# Reading a nanobody's interface with a fungal glutaredoxin domain

A tryptophan stands out on one helix of the target, a glutaredoxin domain-containing protein from saccharomyceta. It shares the binding site with charged helix residues, a strand bearing histidine and phenylalanine, and several loops. The binder is a 115-residue nanobody.

Target sequence: MSDYNTKAKEIINSHQFVQFSANWCPDCVYANSVWSKFGVSDKVHVFDIGNLSKDEQAQWRDAFESVSKIRNLPTIFVNGKAWGTESELHKYESKGTLKDELSKIGLIN

Starting nanobody: QVQLQESGGGLVQAGGSLRLSCAVSGITSILGITYWYRQAPGKQRELVAIIFSAGDTFYADSAKGRFTISRDNTKNTVYLQMDNLKPEDTAVYYCNANGGRASYWGQGTQVTVSS

The predicted pose of the binder on its target:
């Protein structure tokens, strides 16, 4: 059997900004709307599993959780490391620091 | 200078086949993970297939059973064989290939499938 953990690691490291995502997940829709608002959707590589079979989705979710220690969708990776989920985006937005945090990771500017 | 060039697109009737190529030149390492994407007018870019550094593959459901991704390491070239093409496969196809410490994109190649 292919090692989904190894594949997940390679996907996570393939781009500066990677989002593990599913199109049926409202929190992923929210994250995508944040990228769109800041004009950076082209910079975030979205690996979306939402149209795969239930078995395939479960295998990817288990693998990404094993690698990141986070089960949440979305999980956002920056430079190969888990950076946050929609919870971090909401937190930064409510504190008024979202633009600053996105600038710190190089997503904007 | 690293260059990535997609080729092999064109006009084909439904049920036909095309083979796309993604050739990367100017690198000193073998290719790593390589993605094929496509984007139809007015739609978001979507994943089609992945070939990983070890040669394992992954296919989006739209591609399973019809498309095959492969790599020739001696030429630093990744292929997408597309069989049983349908009008909904009409899109610009883009390759994204990793080599060394960088990720490279091409300009895309147009695939048009007529009914």
């Amino acid at each position: 059997m292919s090692d989904y953990n190894t594949k997940a690691k390679e996907i996570i490291n393939s781009h500066q900004f990677v989002q593990f995502s599913a199109n049926w997940c409202p929190d992923c829709v929210y994250a995508n709307s944040v990228w769109s608002k800041f004009g950076v959707s082209d910079k975030v590589h979205v690996f979306d599993i939402g149209n795969l079979s239930k078995d395939e989705q479960a295998q990817w979710r288990d693998a990404f959780e094993s690698v990141s220690k986070i089960r949440n969708l979305p999980t956002i990776f920056v430079n190969g490391k888990a950076w946050g989920t929609e919870s971090e985006l909401h937190k930064y937005e409510s504190k008024g620091t979202l633009k600053d945090e996105l600038s710190k990771i190089g997503l904007i500017n | 200078q690293v260059q990535l060039q997609e080729s092999g697109g064109g006009l084909v009737q439904a049920g036909g086949s095309l083979r796309l190529s993604c050739a990367v030149s100017g690198i000193t390492s073998i290719l790593g993970i390589t993605y094929w994407y496509r984007q139809a007018p007015g739609k978001q870019r979507e994943l089609v297939a992945i070939i990983f550094s070890a040669g394992d593959t992954f296919y989006a459901d739209s591609a399973k059973g019809r498309f095959t991704i492969s790599r020739d390491n001696t030429k630093n070239t990744v292929y997408l064989q597309m069989d049983n093409l349908k009008p909904e496969d009409t899109a610009v196809y883009y390759c994204n290939a990793n080599g060394g410490r960088a990720s490279y994109w091409g300009q895309g190649t147009q695939v048009t499938v007529s009914s």

All structures and binding changes here are computed predictions, not measurements. Numbering runs sequentially along each chain and follows no antibody scheme. Each variant is made from, and compared with, the best design so far, called the template.

## R101K/S103G

Problem: Is binding predicted to be tighter or looser after R101K/S103G?

Solution: Tighter. In CDR3, Arg101 has no lasting contact, whereas Lys101 grazes target Ser14. Gly103 keeps serine's light touch on target His15 but leaves Ser14. Such faint contacts do not explain the gain. Both mutations enter the template.

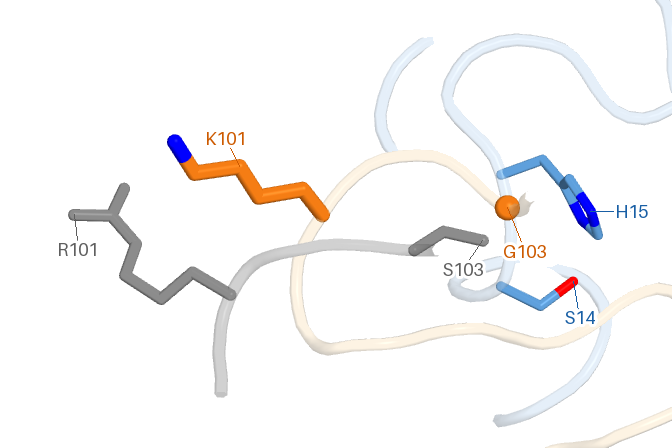
R101K and S103G beside target Ser14 and His15, with old side chains gray, new ones orange and target residues blue. Each close-up shows one of several predicted models, with close polar atoms joined by dashes; only those that persist from model to model count as bonds in the text.

## F52W/S53T

Problem: What affinity change is expected for F52W/S53T?

Solution: A large decrease. In CDR2, Trp52 keeps phenylalanine's contacts with target Lys7, Glu10 and Ile11, reaches Trp60 and hydrogen-bonds to Glu10. Thr53, however, loses serine's backbone and side-chain hydrogen bonds to that glutamate, which the larger ring may fail to offset. The template stays.

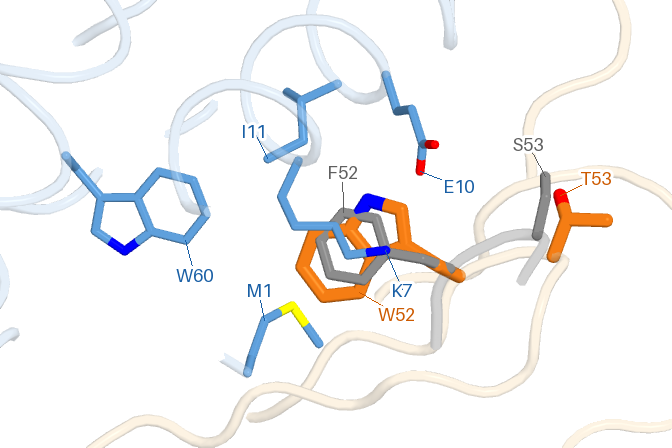
F52W and S53T with target Lys7, Glu10, Ile11 and Trp60.

## F52W/N96R

Problem: Does F52W/N96R help or harm predicted binding?

Solution: It harms it. Trp52 again reaches target Trp60, while Arg96 in CDR3 loses asparagine's hydrogen bond to target His15. Binder Ser53, though unchanged, releases target Glu10, suggesting that the bulkier ring can disturb its neighbour. Neither mutation is kept.

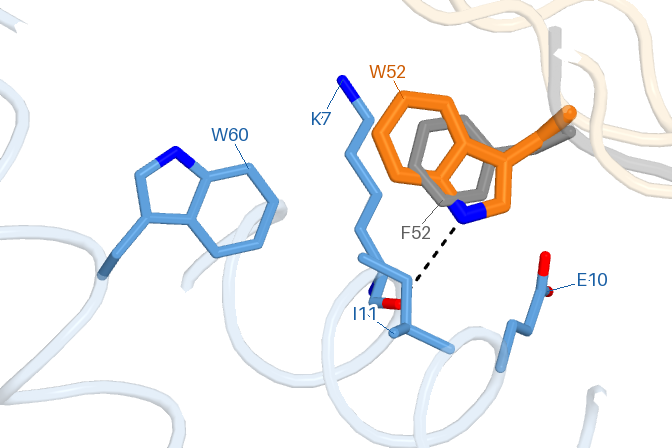
F52W among target Lys7, Glu10, Ile11 and Trp60.

## F52K/F58R

Problem: State whether F52K/F58R is favourable or unfavourable for modelled binding.

Solution: Strongly unfavourable. In the template's CDR2, Phe52 lies against the target's first helix and Phe58 against target Leu52, Glu56 and Trp60. The variant cannot be placed reliably, perhaps because charged chains replace rings that cover nonpolar surface. It is set aside.

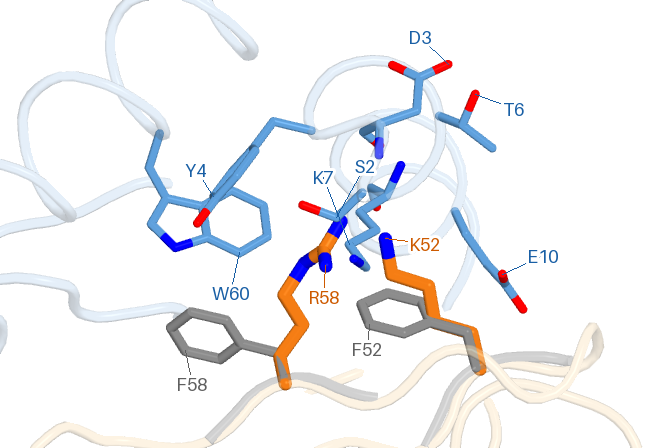
F52K and F58R laid onto the template's pose, near target Tyr4, Lys7, Glu10 and Trp60.

## F52Y/N96K

Problem: Is F52Y/N96K predicted to raise, lower or preserve binding?

Solution: It lowers it sharply. Position 52 gains a hydroxyl, and lysine replaces the asparagine bonded to target His15. No dependable binding geometry emerges, so contacts cannot apportion the blame. The template stands.

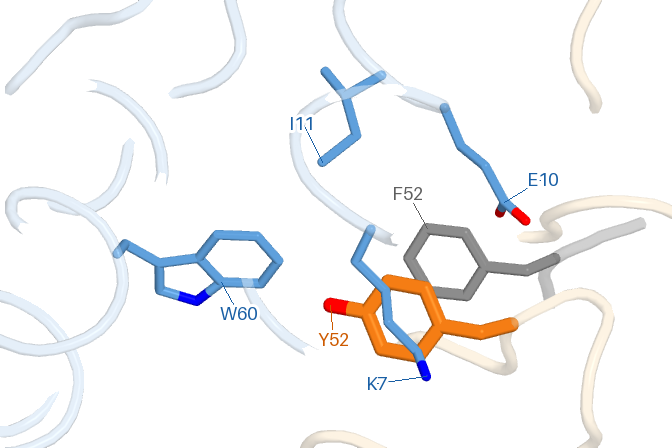
F52Y with target Lys7, Glu10, Ile11 and Trp60.

## I33P/F58N

Problem: Tighter or looser predicted binding after I33P/F58N?

Solution: Looser. Pro33 in CDR1 still meets target Glu10 and Ser14 but loses Ile11. Asn58 stays against target Trp60 and hydrogen-bonds to Lys7 and Glu56, yet leaves Leu52. Binder Lys64 also loses its salt bridge to target Glu56. The new polar bonds seem a poor trade, and the variant is dropped.

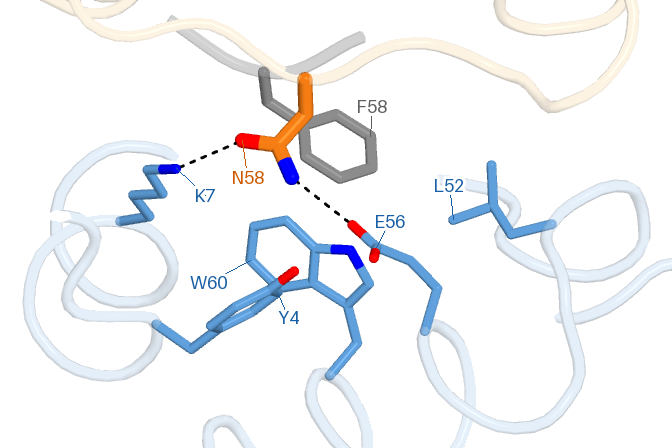
F58N with target Lys7, Leu52, Glu56 and Trp60.

## Y35G/G103E

Problem: What is the expected affinity change for Y35G/G103E?

Solution: A large decrease. Tyr35 in CDR1 hydrogen-bonds to target Ser14 and rests against His15 and His45, all of which glycine forfeits. Glu103 bonds to target His45, but binder Tyr37 and Asn96 lose their bonds to the histidines. Removing the ring probably undermines this whole patch. The template is unchanged.

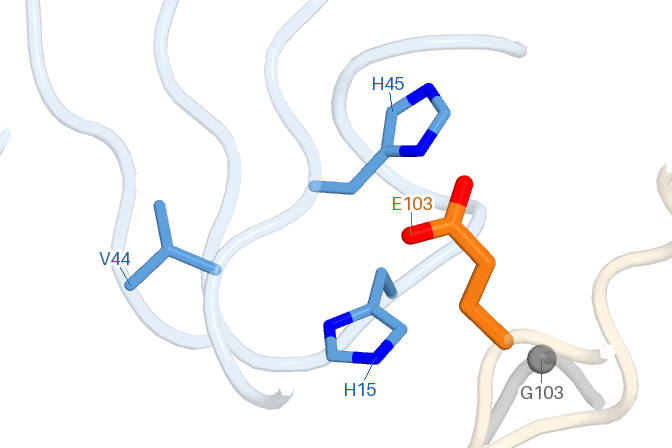
G103E near target His15, Val44 and His45.

## I50S/F58M

Problem: Say plainly whether I50S/F58M helps or harms computed binding.

Solution: It harms it badly. Ser50 in CDR2 loses isoleucine's contact with target Phe47. Met58 reaches that ring and retains target Leu52 and Trp60, but binder Ile33 slips off target Ile11 and Ser14. A small polar residue and a flexible chain may fill this nonpolar region poorly. Neither is retained.

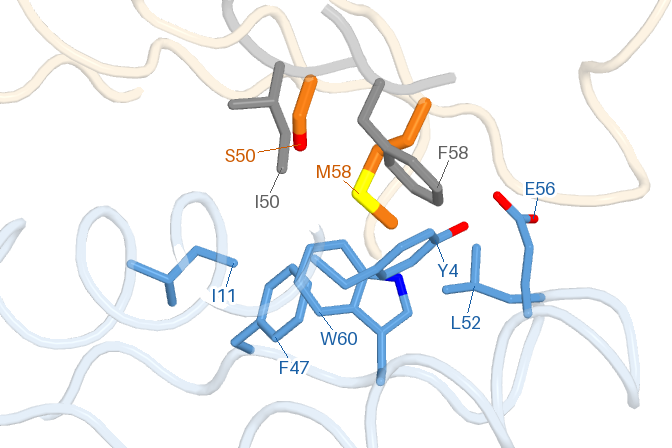
I50S and F58M with target Phe47, Leu52 and Trp60.

## Y35N/T57R

Problem: Is Y35N/T57R predicted to be favourable or unfavourable for binding?

Solution: Very unfavourable. Asn35 only brushes target His45, giving up tyrosine's contacts with Ser14 and His15. Position 57 in CDR2 skims target Lys7 before and after, so the missing ring is the likelier cause. The template stays.

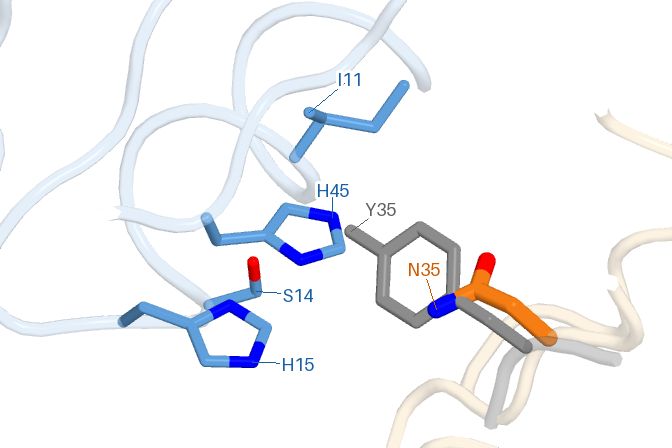
Y35N with target Ile11, Ser14, His15 and His45.

## F52L/G103A

Problem: Indicate whether F52L/G103A raises, lowers or preserves modelled binding.

Solution: It lowers it greatly. Leucine replaces the flat ring lying on target Lys7, Glu10 and Ile11, and alanine adds a methyl near target His15. Without a trustworthy modelled complex, the cause remains open. The variant is discarded.

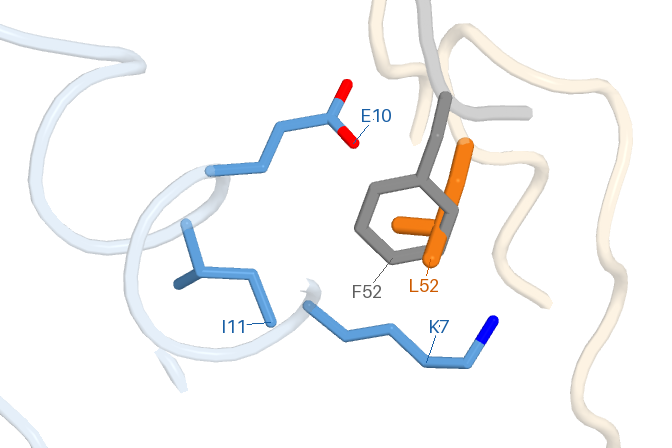
F52L beside target Lys7, Glu10 and Ile11.

## I33T/Y35R

Problem: Is tighter or looser binding expected after I33T/Y35R?

Solution: Much looser. In the template, Ile33 covers target Glu10, Ile11 and Ser14, and Tyr35 meets the target histidines. More polar side chains may suit this surface badly, though the variant's placement is too uncertain to tell. The template holds.

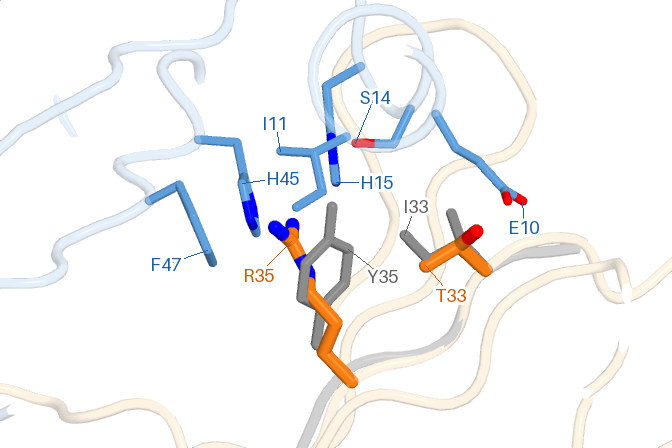
I33T and Y35R laid onto the template's pose, near target Ile11, Ser14, His15 and His45.

## I30R/F58W

Problem: What affinity change is predicted for I30R/F58W?

Solution: An increase. Trp58 keeps phenylalanine's contacts with target Leu52 and Trp60, extends to Tyr4 and Lys7, and hydrogen-bonds to Tyr4. Position 30 in CDR1 has no persistent contact either way, so the broad indole, with its NH donor, is the likelier contributor. Both mutations join the template.

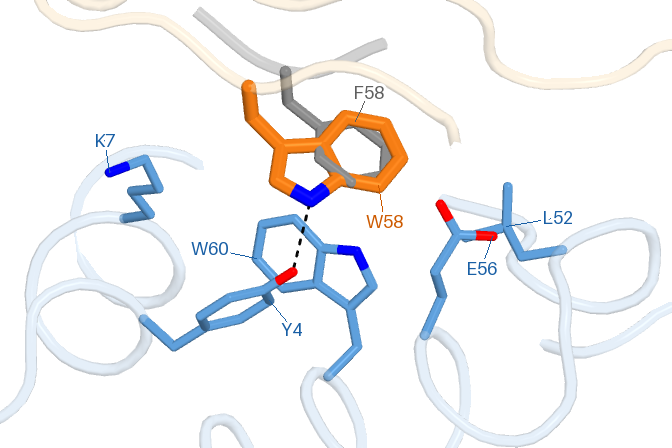
F58W among target Tyr4, Lys7, Leu52, Glu56 and Trp60.

## S53K/Y59R

Problem: Does S53K/Y59R help or harm predicted binding?

Solution: Neither, really. Lys53 loses serine's side-chain hydrogen bond to target Glu10 but keeps the backbone one, which may matter more. Arg59 in CDR2, like the tyrosine before it, only skims target Glu56. The template is left as it is.

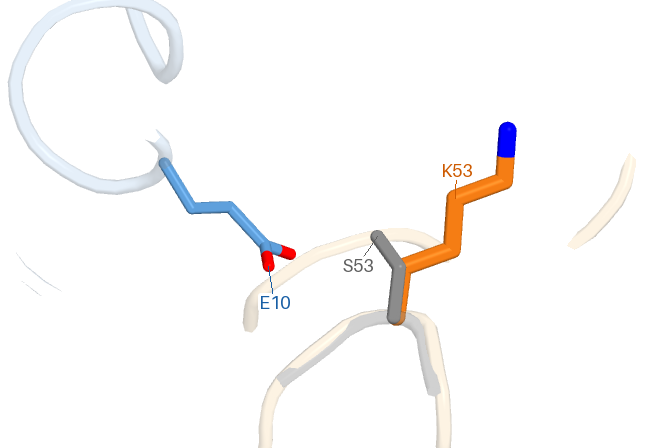
S53K beside target Glu10.

## F52W/G103A

Problem: State whether F52W/G103A is favourable or unfavourable for computed binding.

Solution: Strongly unfavourable. Trp52 adds contact with target Trp60 and a bond to the Lys7 backbone. Ala103 leans on target His15 but loses the backbone bond that glycine makes to target Asp42 in this template. The nanobody shifts, perhaps to accommodate the added bulk, and its Tyr35 leaves target Ile11 and Phe47. Neither mutation is kept.

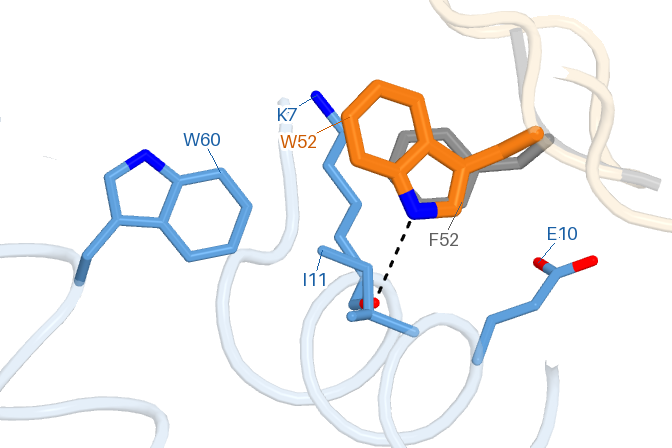
F52W against target Lys7, Glu10, Ile11 and Trp60.

## N98T/G99V

Problem: Is N98T/G99V expected to raise, lower or preserve binding?

Solution: It raises it. In CDR3, Thr98 rests on target His15 where asparagine met Ser14, and Val99 loses glycine's faint contacts. Binder Lys101 now meets target His15 and bonds to the Asn13 backbone, while binder Tyr35 moves its hydrogen bond from target Ser14 to His45. The benefit may come from this resettling. Both mutations are carried forward.

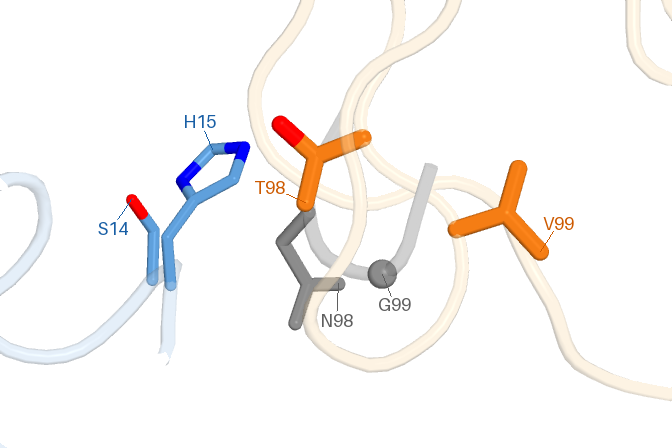
N98T and G99V near target Ser14 and His15.

## Y35H/K101H

Problem: Tighter or looser modelled binding after Y35H/K101H?

Solution: Looser. His35 keeps target Phe47 but loses His45. His101 keeps the bond to target Asn13 but loses His15. Binder Ile33 also leaves target Glu10 and Ile11. The shorter side chains may lack the necessary reach. The template stays.

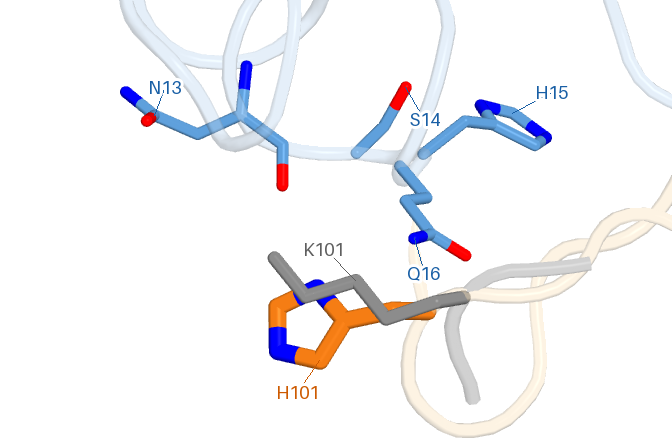
K101H with target Asn13, Ser14, His15 and Gln16.

## S53N/W58E

Problem: What is the expected affinity change for S53N/W58E?

Solution: A large decrease. Asn53 retains the backbone bond to target Glu10. Glu58 forms a salt bridge with target Lys7, but abandons Tyr4 and Leu52 and sits near the like-charged Glu56. Lost aromatic surface and repulsion plausibly outweigh the new ion pair. The variant is dropped.

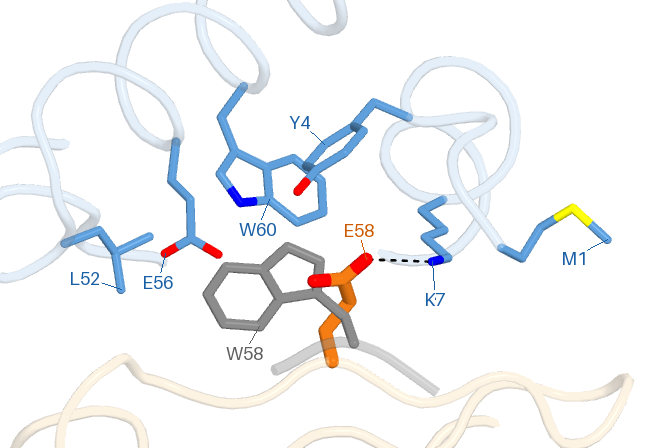
W58E among target Tyr4, Lys7, Leu52, Glu56 and Trp60.

## I33L/Y35F

Problem: Say plainly whether I33L/Y35F helps or harms predicted binding.

Solution: It harms it. Leu33 keeps target Ile11 but loses Glu10. Phe35 still lies against target His45 and Phe47, but has no hydroxyl to bond with the histidine. Binder Arg45 also loses its backbone bond to target Asn51. Either mutation could be responsible, and neither is adopted.

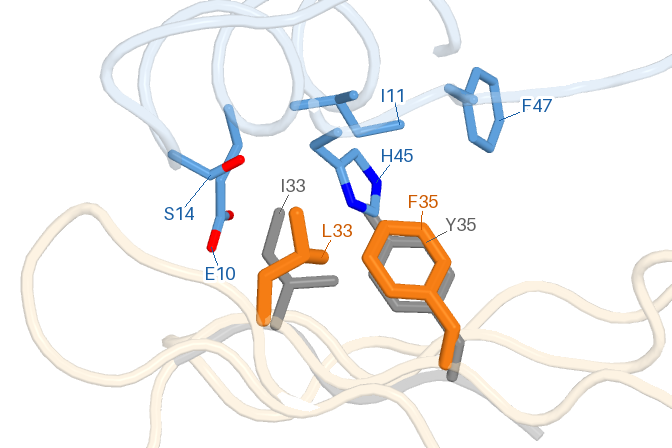
I33L and Y35F with target Glu10, Ile11, His45 and Phe47.

## I50M/F52I

Problem: Is I50M/F52I favourable or unfavourable for modelled binding?

Solution: Unfavourable. Met50 keeps target Phe47 and extends to Ile11 and Trp60, while Ile52 holds target Lys7 and Glu10 but loses Ile11. Methionine's reach apparently cannot replace the neighbouring ring. The template stands.

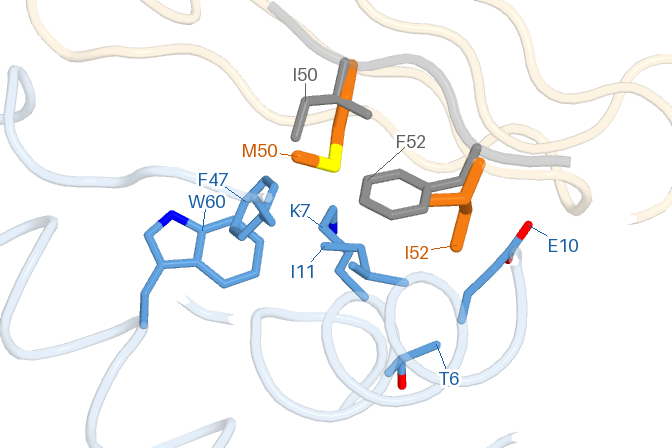
I50M and F52I with target Lys7, Glu10, Ile11, Phe47 and Trp60.

## What this target wants from a binder

The best design overall carries I30R/F58W/N98T/G99V/R101K/S103G. It is predicted to bind far better than the starting nanobody, with a confidently modelled interface.

Final sequence: QVQLQESGGGLVQAGGSLRLSCAVSGITSRLGITYWYRQAPGKQRELVAIIFSAGDTWYADSAKGRFTISRDNTKNTVYLQMDNLKPEDTAVYYCNATVGKAGYWGQGTQVTVSS

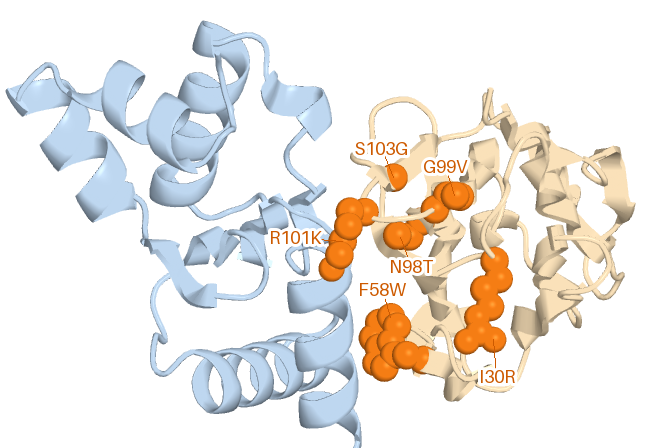
The whole final complex, with the target pale blue, the binder pale orange and side chains that differ from the start as orange spheres.

The predictions favour an aromatic core on the binder: tryptophan at 58 against target Tyr4, Leu52 and Trp60; phenylalanine at 52 on target Lys7, Glu10 and Ile11; and tyrosine at 35, touching target Phe47 and bonding to His45. Isoleucines at 33 and 50 supply nonpolar contact alongside.

Around that core, they favour a backbone hydrogen bond from position 53 to target Glu10, and a CDR3 that gathers Thr98, Lys101 and Gly103 around target His15.

They disfavour small or charged residues at 35 and 58, and every tested replacement of Phe52, whether larger, smaller or more polar. Variants with a positive charge at 96 also fare poorly, though both alter Phe52 too. Because the mutations come in pairs, each single-position preference is an inference. Across the variants, a new hydrogen bond or salt bridge does not appear to repay the loss of a well-seated ring.